# A helical minibinder for a Desulfobulbaceae NUDIX hydrolase

The binder covers a largely nonpolar stretch of β-sheet on a NUDIX hydrolase from Desulfobulbaceae, together with neighbouring loops, the start of a helix and part of the C-terminal tail. All structures and binding effects described here are computed, not measured.

Target sequence: MAAGGLIERGQGVSLRIAVIHRRRYHNDWSLPKGKQDPGENLMETARREIYEETGCRVQLNGFAGCIQYFVEETPKVVLYWKMLEINSINIFKPSSEVAKLDWLTPAEALQRLTYEDEKELLSRVYHTSLADPSTKHSSNQFPAALPSLPLTK

Starting binder, with 70 residues in three helices: SASRAEALVRMIAKVLQEILESPGEFDPEELEEIFREIQEIFKRNSNGNSKAVRVFEEYLEEVIEILERR

Modelled complex:
Amino acid sequence: MAAGGLIERGQGVSLRIAVIHRRRYHNDWSLPKGKQDPGENLMETARREIYEETGCRVQLNGFAGCIQYFVEETPKVVLYWKMLEINSINIFKPSSEVAKLDWLTPAEALQRLTYEDEKELLSRVYHTSLADPSTKHSSNQFPAALPSLPLTK
Amino acid sequence: SASRAEALVRMIAKVLQEILESPGEFDPEELEEIFREIQEIFKRNSNGNSKAVRVFEEYLEEVIEILERR
């Protein structure tokens, strides 16, 4: 399991999201994400991996979607959140794994991203945001009873 | 293939178990979105006949209906 994010700056026409250039796959451009560490929940993974890859300290600002794919016969699942920077002084430093960080409009990101499933995620999230932005009220109430998972082995 | 579908069910069950064990971290609207995304994953990767996949698809529909009724 892995987690990542859409780190948002600005709104509407000024909206920019973070896209990183990864070194390991010969110049791939992708969304920041990474694998869950032992003892983390996925939201902790998202915050940690974003900091490690972008230098941004973030708060989560709603679920964005998930991506599933196979590496050979092994399924991989990545959950993504929208994110806001906690402050404006975050500093990106290139590493052995991440060469660059760019702040792109959703349209620019669609052209820049290497992977089709990330492009699809971006289109789902920001076609809704660009056409009809909405604010949802959150409640801490968990539904009284959800059915038990049918198969856990 | 059938073995891929079963591996996907196992992976998704782990994801859902973790989400459901963290009840204070997800509001009902986030839960509905997560379950709908997982349902779409199953629709794209279900090529038919695994009992485990069908049982899980029915579970997802039941949970989404509960979450929608809010």
């Amino acid at each position: 399991m892995a987690a990542g994010g859409l780190i948002e700056r600005g709104q509407g026409v000024s909206l920019r999201i973070a896209v990183i250039h990864r070194r390991r796959y010969h110049n791939d451009w992708s969304l920041p994400k990474g694998k869950q560490d032992p003892g983390e929940n996925l939201m902790e993974t998202a915050r940690r991996e974003i900091y490690e890859e972008t230098g941004c300290r973030v708060q989560l600002n709603g679920f964005a979607g998930c991506i599933q794919y196979f590496v050979e016969e092994t399924p991989k699942v990545v959950l993504y959140w929208k994110m806001l920077e906690i402050n404006s002084i975050n500093i990106f430093k290139p590493s052995s794994e991440v060469a660059k960080l760019d702040w792109l409009t959703p349209a620019e990101a669609l052209q820049r991203l290497t992977y089709e499933d990330e492009k699809e995620l971006l289109s789902r999230v920001y076609h809704t945001s660009l056409a009809d932005p909405s604010t949802k009220h959150s409640s801490n109430q968990f539904p009284a009873a959800l059915p038990s998972l049918p198969l856990t082995k | 293939s059938a073995s891929r579908a079963e591996a996907l069910v196992r992976m998704i069950a782990k994801v859902l178990q973790e989400i459901l064990e963290s009840p204070g971290e997800f509001d009902p609207e986030e839960l509905e979105e997560i379950f709908r995304e997982i349902q779409e994953i199953f629709k794209r990767n279900s090529n038919g006949n695994s009992k485990a996949v069908r049982v899980f698809e029915e579970y997802l529909e039941e949970v989404i209906e509960i979450l929608e009724r809010r």

Each design makes substitutions in the template, meaning the best binder so far.

1. V15→I + F26→L. Binder V15 rests against target M1, V77 and L79, and binder F26 against target M43 and W81. This design is expected to be a stronger binder and becomes the template. I15 also reaches target L42, while L26 retains only M43. The larger isoleucine may fill its nonpolar site better, though neither substitution is tested alone.

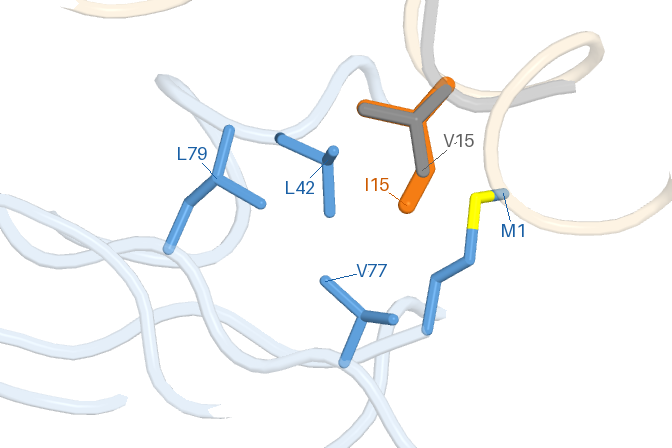
V15→I beside target M1, L42, V77 and L79, with the old side chain gray, the new one orange and target residues blue. Dashes in these pictures mark polar contacts in a single prediction; only those that persist from model to model count as bonds in the text.

2. S3→T + A13→E + F42→A. S3 grazes target E73, A13 grazes target L149 and L151, and binder F42 has no lasting contact. Predicted binding is about the same, so the template stays. E13 hydrogen-bonds to the backbone of target L151, with no evident net benefit.

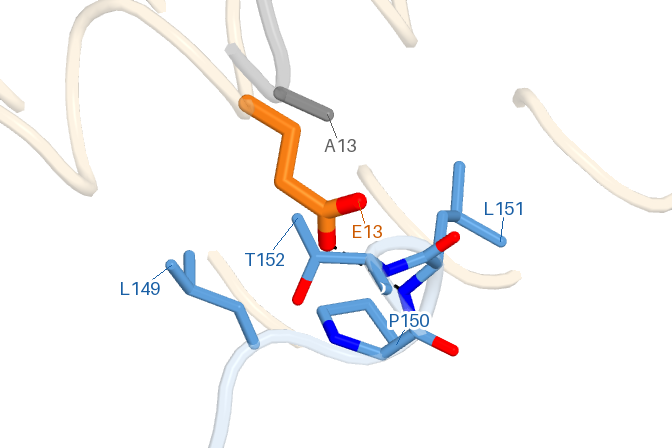
A13→E beside target L149, P150, L151 and T152.

3. E37→D + Y59→R. E37 meets target F63, G65 and C66 and forms a salt bridge with R124; binder Y59 lies along target P147 to P150. A weaker binder is expected. The binder shifts, D37 loses the salt bridge, and R59 leaves the target's tail, perhaps because arginine suits its prolines less well than an aromatic ring does.

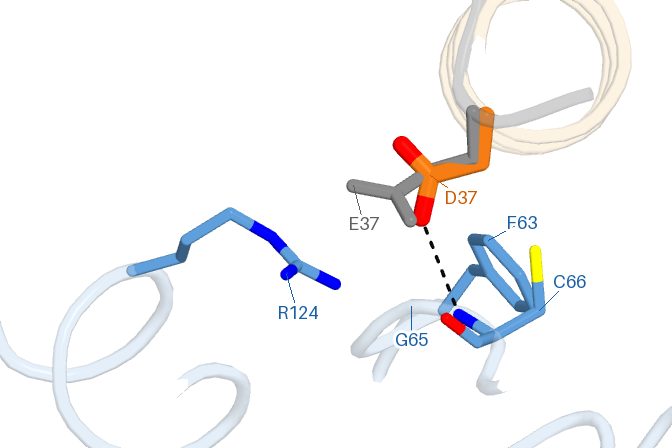
E37→D beside target F63, G65, C66 and R124.

4. R4→N + L16→F. R4 leans on target F70, bonds to the E72 backbone and pairs with E73; binder L16 touches target L149. The result is expected to be a far weaker binder. F16 keeps its partner, but N4 loses both polar links, suggesting that arginine's reach and charge matter at this acidic loop.

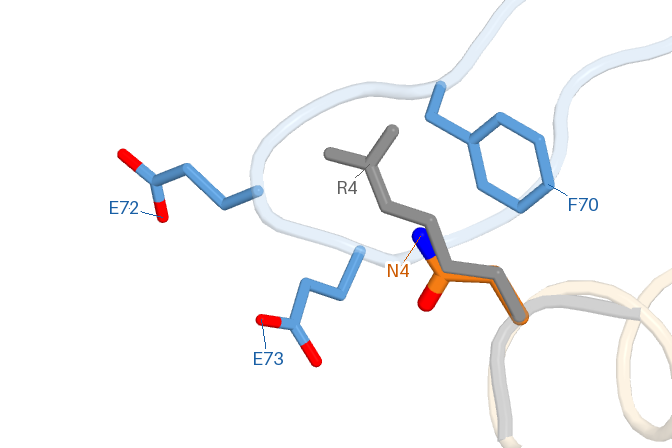
R4→N beside target F70, E72 and E73.

5. E6→Q + E37→D. Binder E6 has no regular partner, while E37 pairs with target R124. Little change in binding is predicted, and the template stands. D37 gives up that pairing but still bonds to the target's C66 backbone, making Y59→R the likelier liability in design 3.

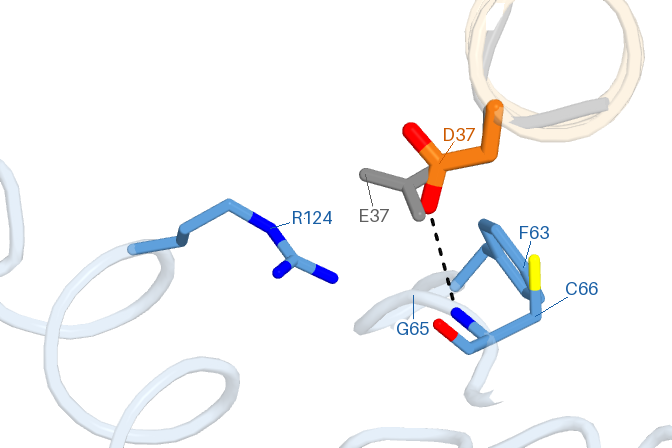
E37→D with target F63, G65, C66 and R124.

6. A7→K + M11→L. Both original residues touch target P75, and M11 also meets target M1 and V77. The design is expected to bind about equally well and is not retained. L11 adds target K76, while binder I15 loses target L42, possibly an even trade.

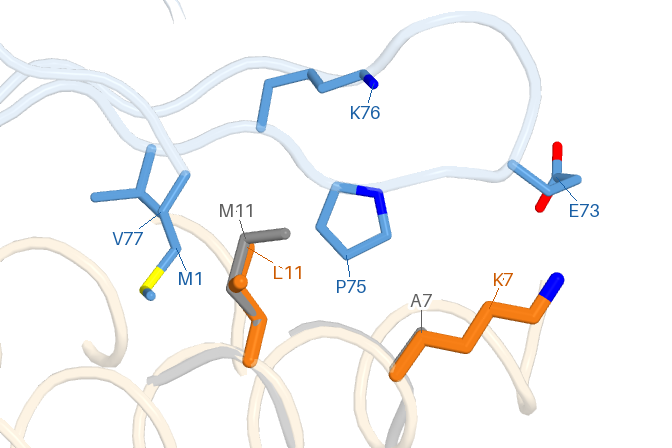
M11→L and A7→K beside target M1, E73, P75, K76 and V77.

7. M11→L + P23→A + E33→G + E37→D. M11 and E37 sit as before; P23 and E33 skim target F142 and F63, respectively. A stronger binder is expected, and all four substitutions enter the template. In a shifted pose, L11 adds target K76, D37 reaches target R124, and binder A5 and L8 meet target F142. Since M11→L and E37→D appeared in neutral designs, the gain may come from the other two or from the combination.

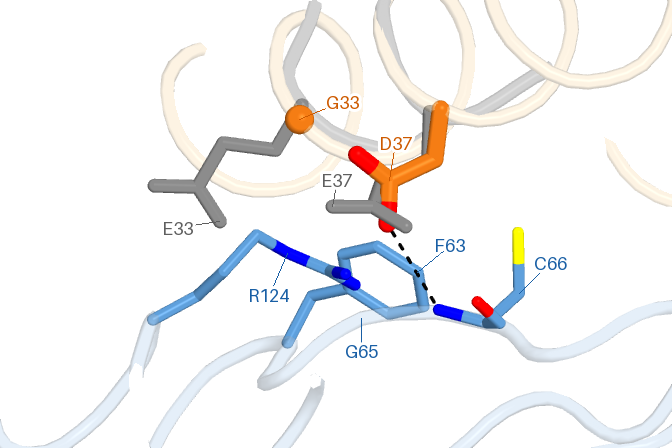
E37→D and E33→G near target F63, G65, C66 and R124, with the old binder laid onto the new pose.

8. R4→K + R44→Q + V55→F + Y59→V. R4 grips the acidic loop, R44 and V55 brush target S138 and L146, and Y59 touches target L149. This is expected to be a weaker binder. The pose moves and the last three positions disengage. K4 loses the hydrogen bond and salt bridge, hinting that charge alone cannot replace arginine's branched guanidinium group.

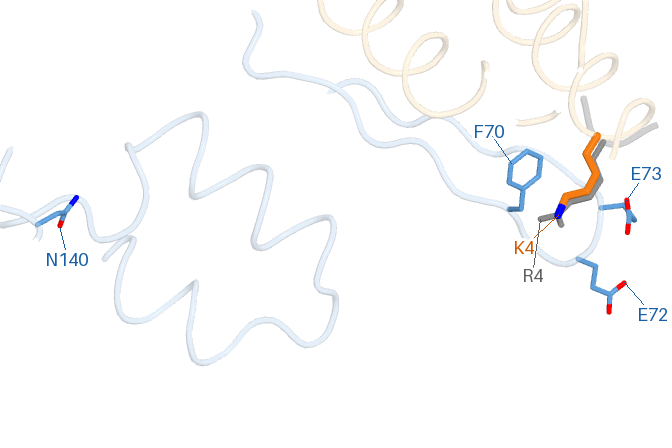
R4→K beside target F70, E72, E73 and N140.

9. L26→V + N49→D + I66→A + R70→L. L26 contacts target M43 and I66 contacts target K153; the other two lack stable partners. The prediction is a much weaker binder. V26 still meets M43, but the binder moves and its E25 loses a hydrogen bond to target N41. The contacts do not single out a cause for so large a drop.

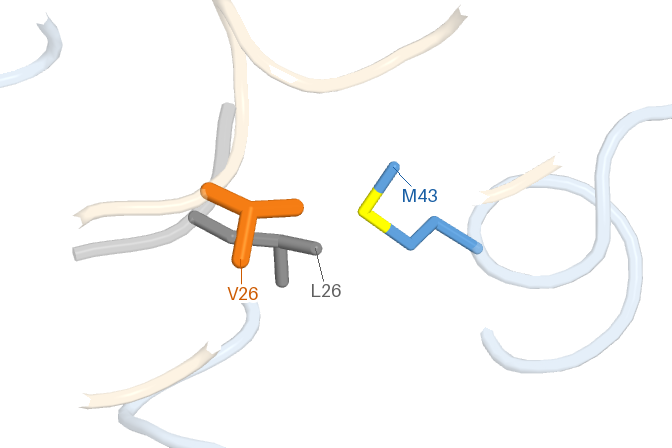
L26→V beside target M43, with the old binder laid onto the new pose.

10. L16→Q + E18→V + F56→R + Y59→S. E18 hydrogen-bonds to target Q36 and the L42 backbone. Binder L16 is now unengaged, F56 skims target L146, and Y59 meets target L149. A far weaker binder is expected. The pose changes, bringing R56 against target E72 and leaving S59 without a partner. The nonpolar V18 cannot make glutamate's hydrogen bonds, which probably contributes.

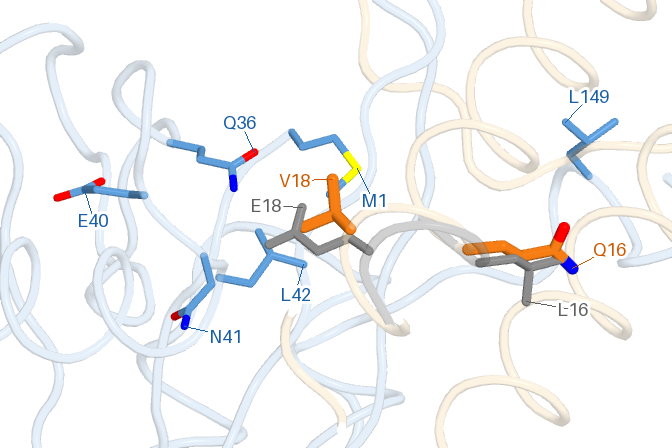
E18→V and L16→Q with target M1, Q36, N41, L42 and L149.

11. L20→S + S22→L + D37→Q + N47→S. D37 engages the target's C66 backbone and R124. Binder S22 grazes target N41 and M43, N47 grazes target N140, and binder L20 has no firm contact. The design is expected to be a weaker binder. As the pose shifts, L22 settles against its neighbours, but Q37 trades the salt bridge for a hydrogen bond and loses the backbone link, a plausible cost.

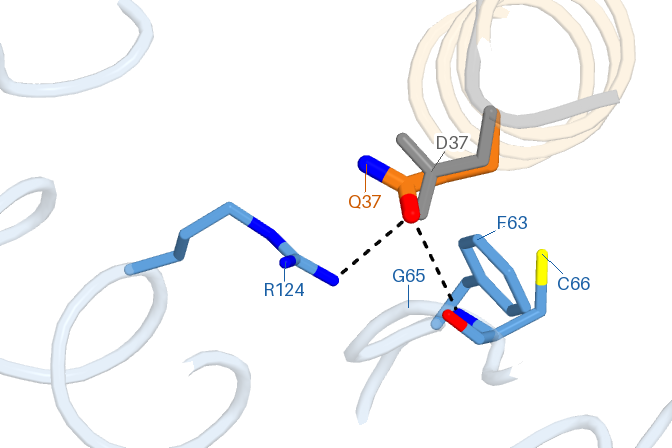
D37→Q near target F63, G65, C66 and R124, with the old binder laid onto the new pose.

12. I19→L + L20→V + E25→D + F42→L. E25 bonds to target N41 and lies against M43. Binder F42 now meets target F142 and L146, while binder I19 and L20 contribute little contact. Weaker binding is predicted. D25 loses the bond and the repositioned binder sheds contacts with target F142; either could matter.

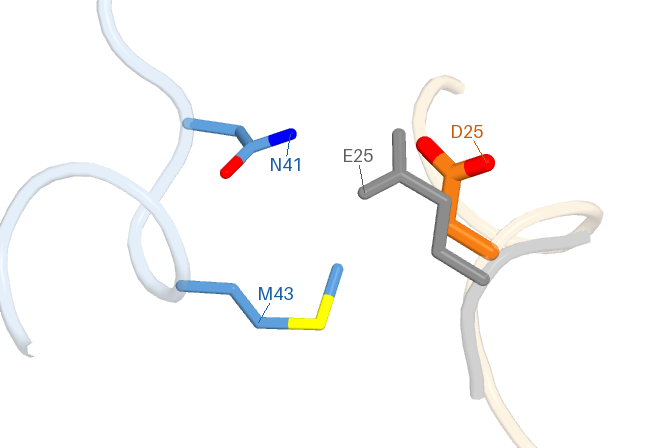
E25→D beside target N41 and M43, with the old binder laid onto the new pose.

13. A5→Q + L20→R + L26→M + R44→M. A5 touches target F142, L26 touches target M43, R44 skims target S138, and binder L20 is unengaged. This combination is expected to be a weaker binder. M26 keeps its partner, but the pose shifts away from target F142, perhaps because glutamine cannot fit where alanine sits.

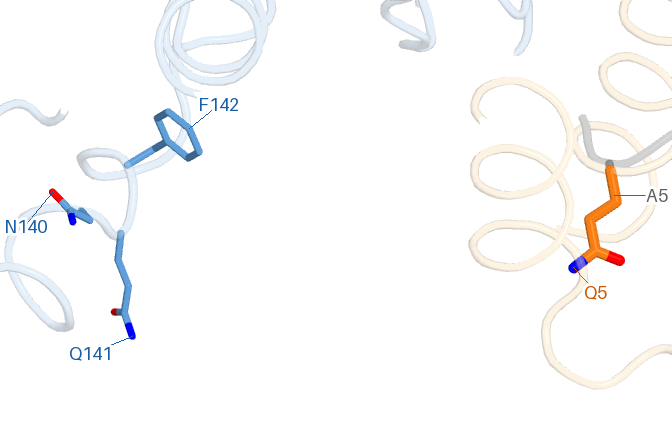
A5→Q beside target N140, Q141 and F142.

14. E30→D + F42→A + N45→S + F56→L. E30 bonds to target W81 and the F63 backbone, N45 bonds to target Q68, and both binder phenylalanines lie by the tail. Expected binding is essentially unchanged, and the template remains. The W81 and Q68 bonds disappear, but new tail contacts from binder L16, L20 and V55 may compensate in the altered pose.

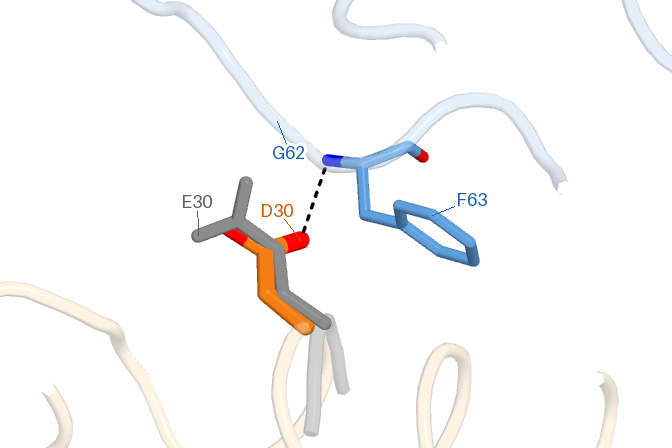
E30→D beside target G62 and F63, with the old binder laid onto the new pose.

15. E25→L + Q39→K + L67→A. Only E25 consistently touches the target, at N41 and M43. Expected to be a stronger binder, this design becomes the template. L25 keeps target M43 without the N41 bond, and binder D37 loses its salt bridge. Leucine plausibly suits the nonpolar methionine better, although the other substitutions may contribute.

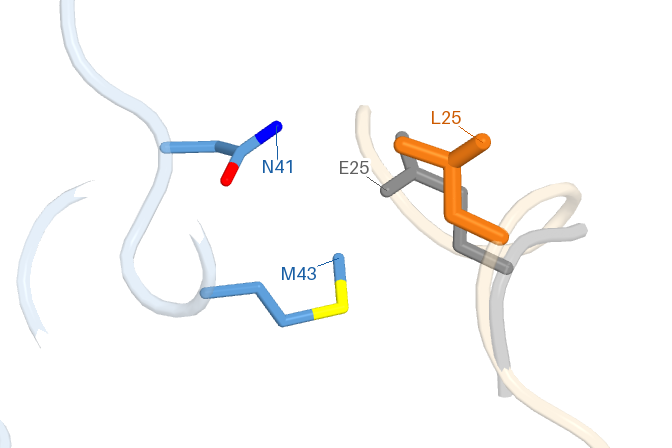
E25→L beside target N41 and M43.

16. R44→N + N45→S + N47→D. N45 bonds to target Q68, N47 brushes target S139 and N140, and binder R44 lacks a partner. A weaker binder is expected. None of the new residues holds the target. Serine again seems too short for Q68, and here no new contacts offset the loss.

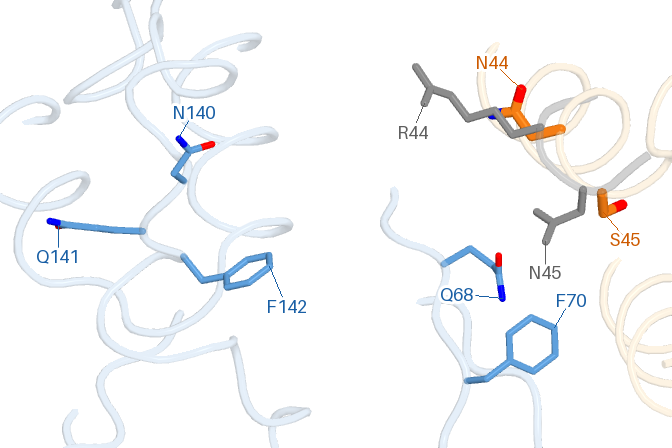
N45→S and R44→N near target Q68, F70, N140 and F142.

17. E6→Q + F42→A. Neither residue makes lasting target contact in this template. The pair is expected to give a weaker binder. Their replacements make none either, so contacts offer no explanation. Both substitutions appeared in neutral designs on an earlier template, suggesting that context matters.

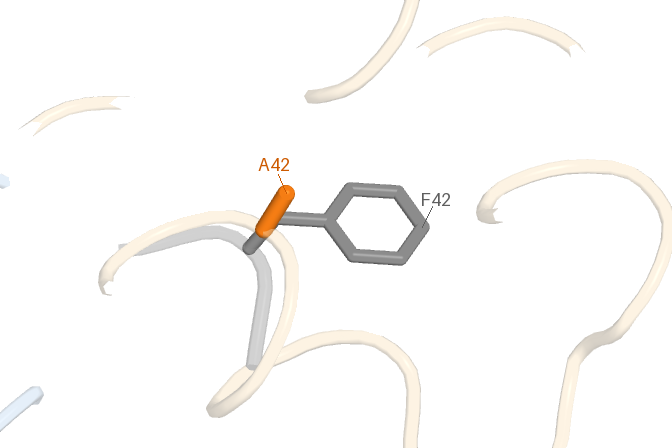
F42→A, with no target residue close enough to draw.

18. L11→Y + G33→A + R44→K. L11 nestles against target P75, K76 and V77, G33 skims target F63, and binder R44 is unengaged. The expectation is a weaker binder. Y11 adds a bond to the target's M1 backbone, but binder K14 loses target M1 and binder I34 loses target L79. Added bulk at position 11 or 33 may disturb the fit.

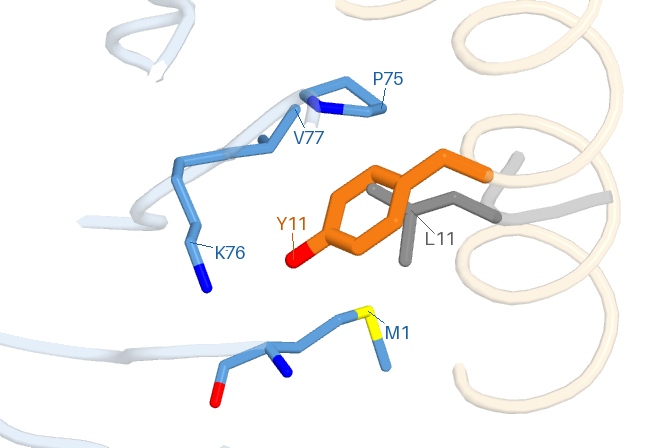
L11→Y beside target M1, P75, K76 and V77.

Design 15 is the best overall and is expected to be a far stronger binder than the start, with a confidently predicted interface. It carries M11→L + V15→I + P23→A + E25→L + F26→L + E33→G + E37→D + Q39→K + L67→A.

Final binder: SASRAEALVRLIAKILQEILESAGLLDPEELEGIFRDIKEIFKRNSNGNSKAVRVFEEYLEEVIEIAERR

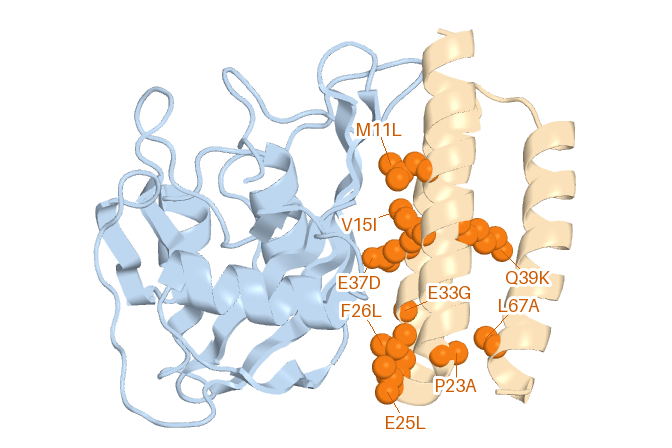
The final complex, with the target pale blue, the binder pale orange and substituted side chains as orange spheres.

For this target, the predictions favor an interface carried by the binder's first two helices and their connecting loop. Its nonpolar contacts are aliphatic: L8 against target F70 and P75, L11 against target P75 to V77, I15 against target M1 and V77, L25 and L26 against target M43, and I34 against target F63 and L79.

Around these, they favor polar side chains of suitable reach: arginine at 4 for the target's E72–E73 loop, glutamate at 18 for target Q36, aspartate or glutamate at 30 and 37 for the target's F63 and C66 backbone, and asparagine at 45 for target Q68. Although the evidence comes from combined substitutions, the predictions argue against asparagine or lysine at 4, tyrosine at 11, valine at 18 and glutamine at 37, and against assuming that residues outside the final interface, such as binder F42 and Y59, can be changed freely.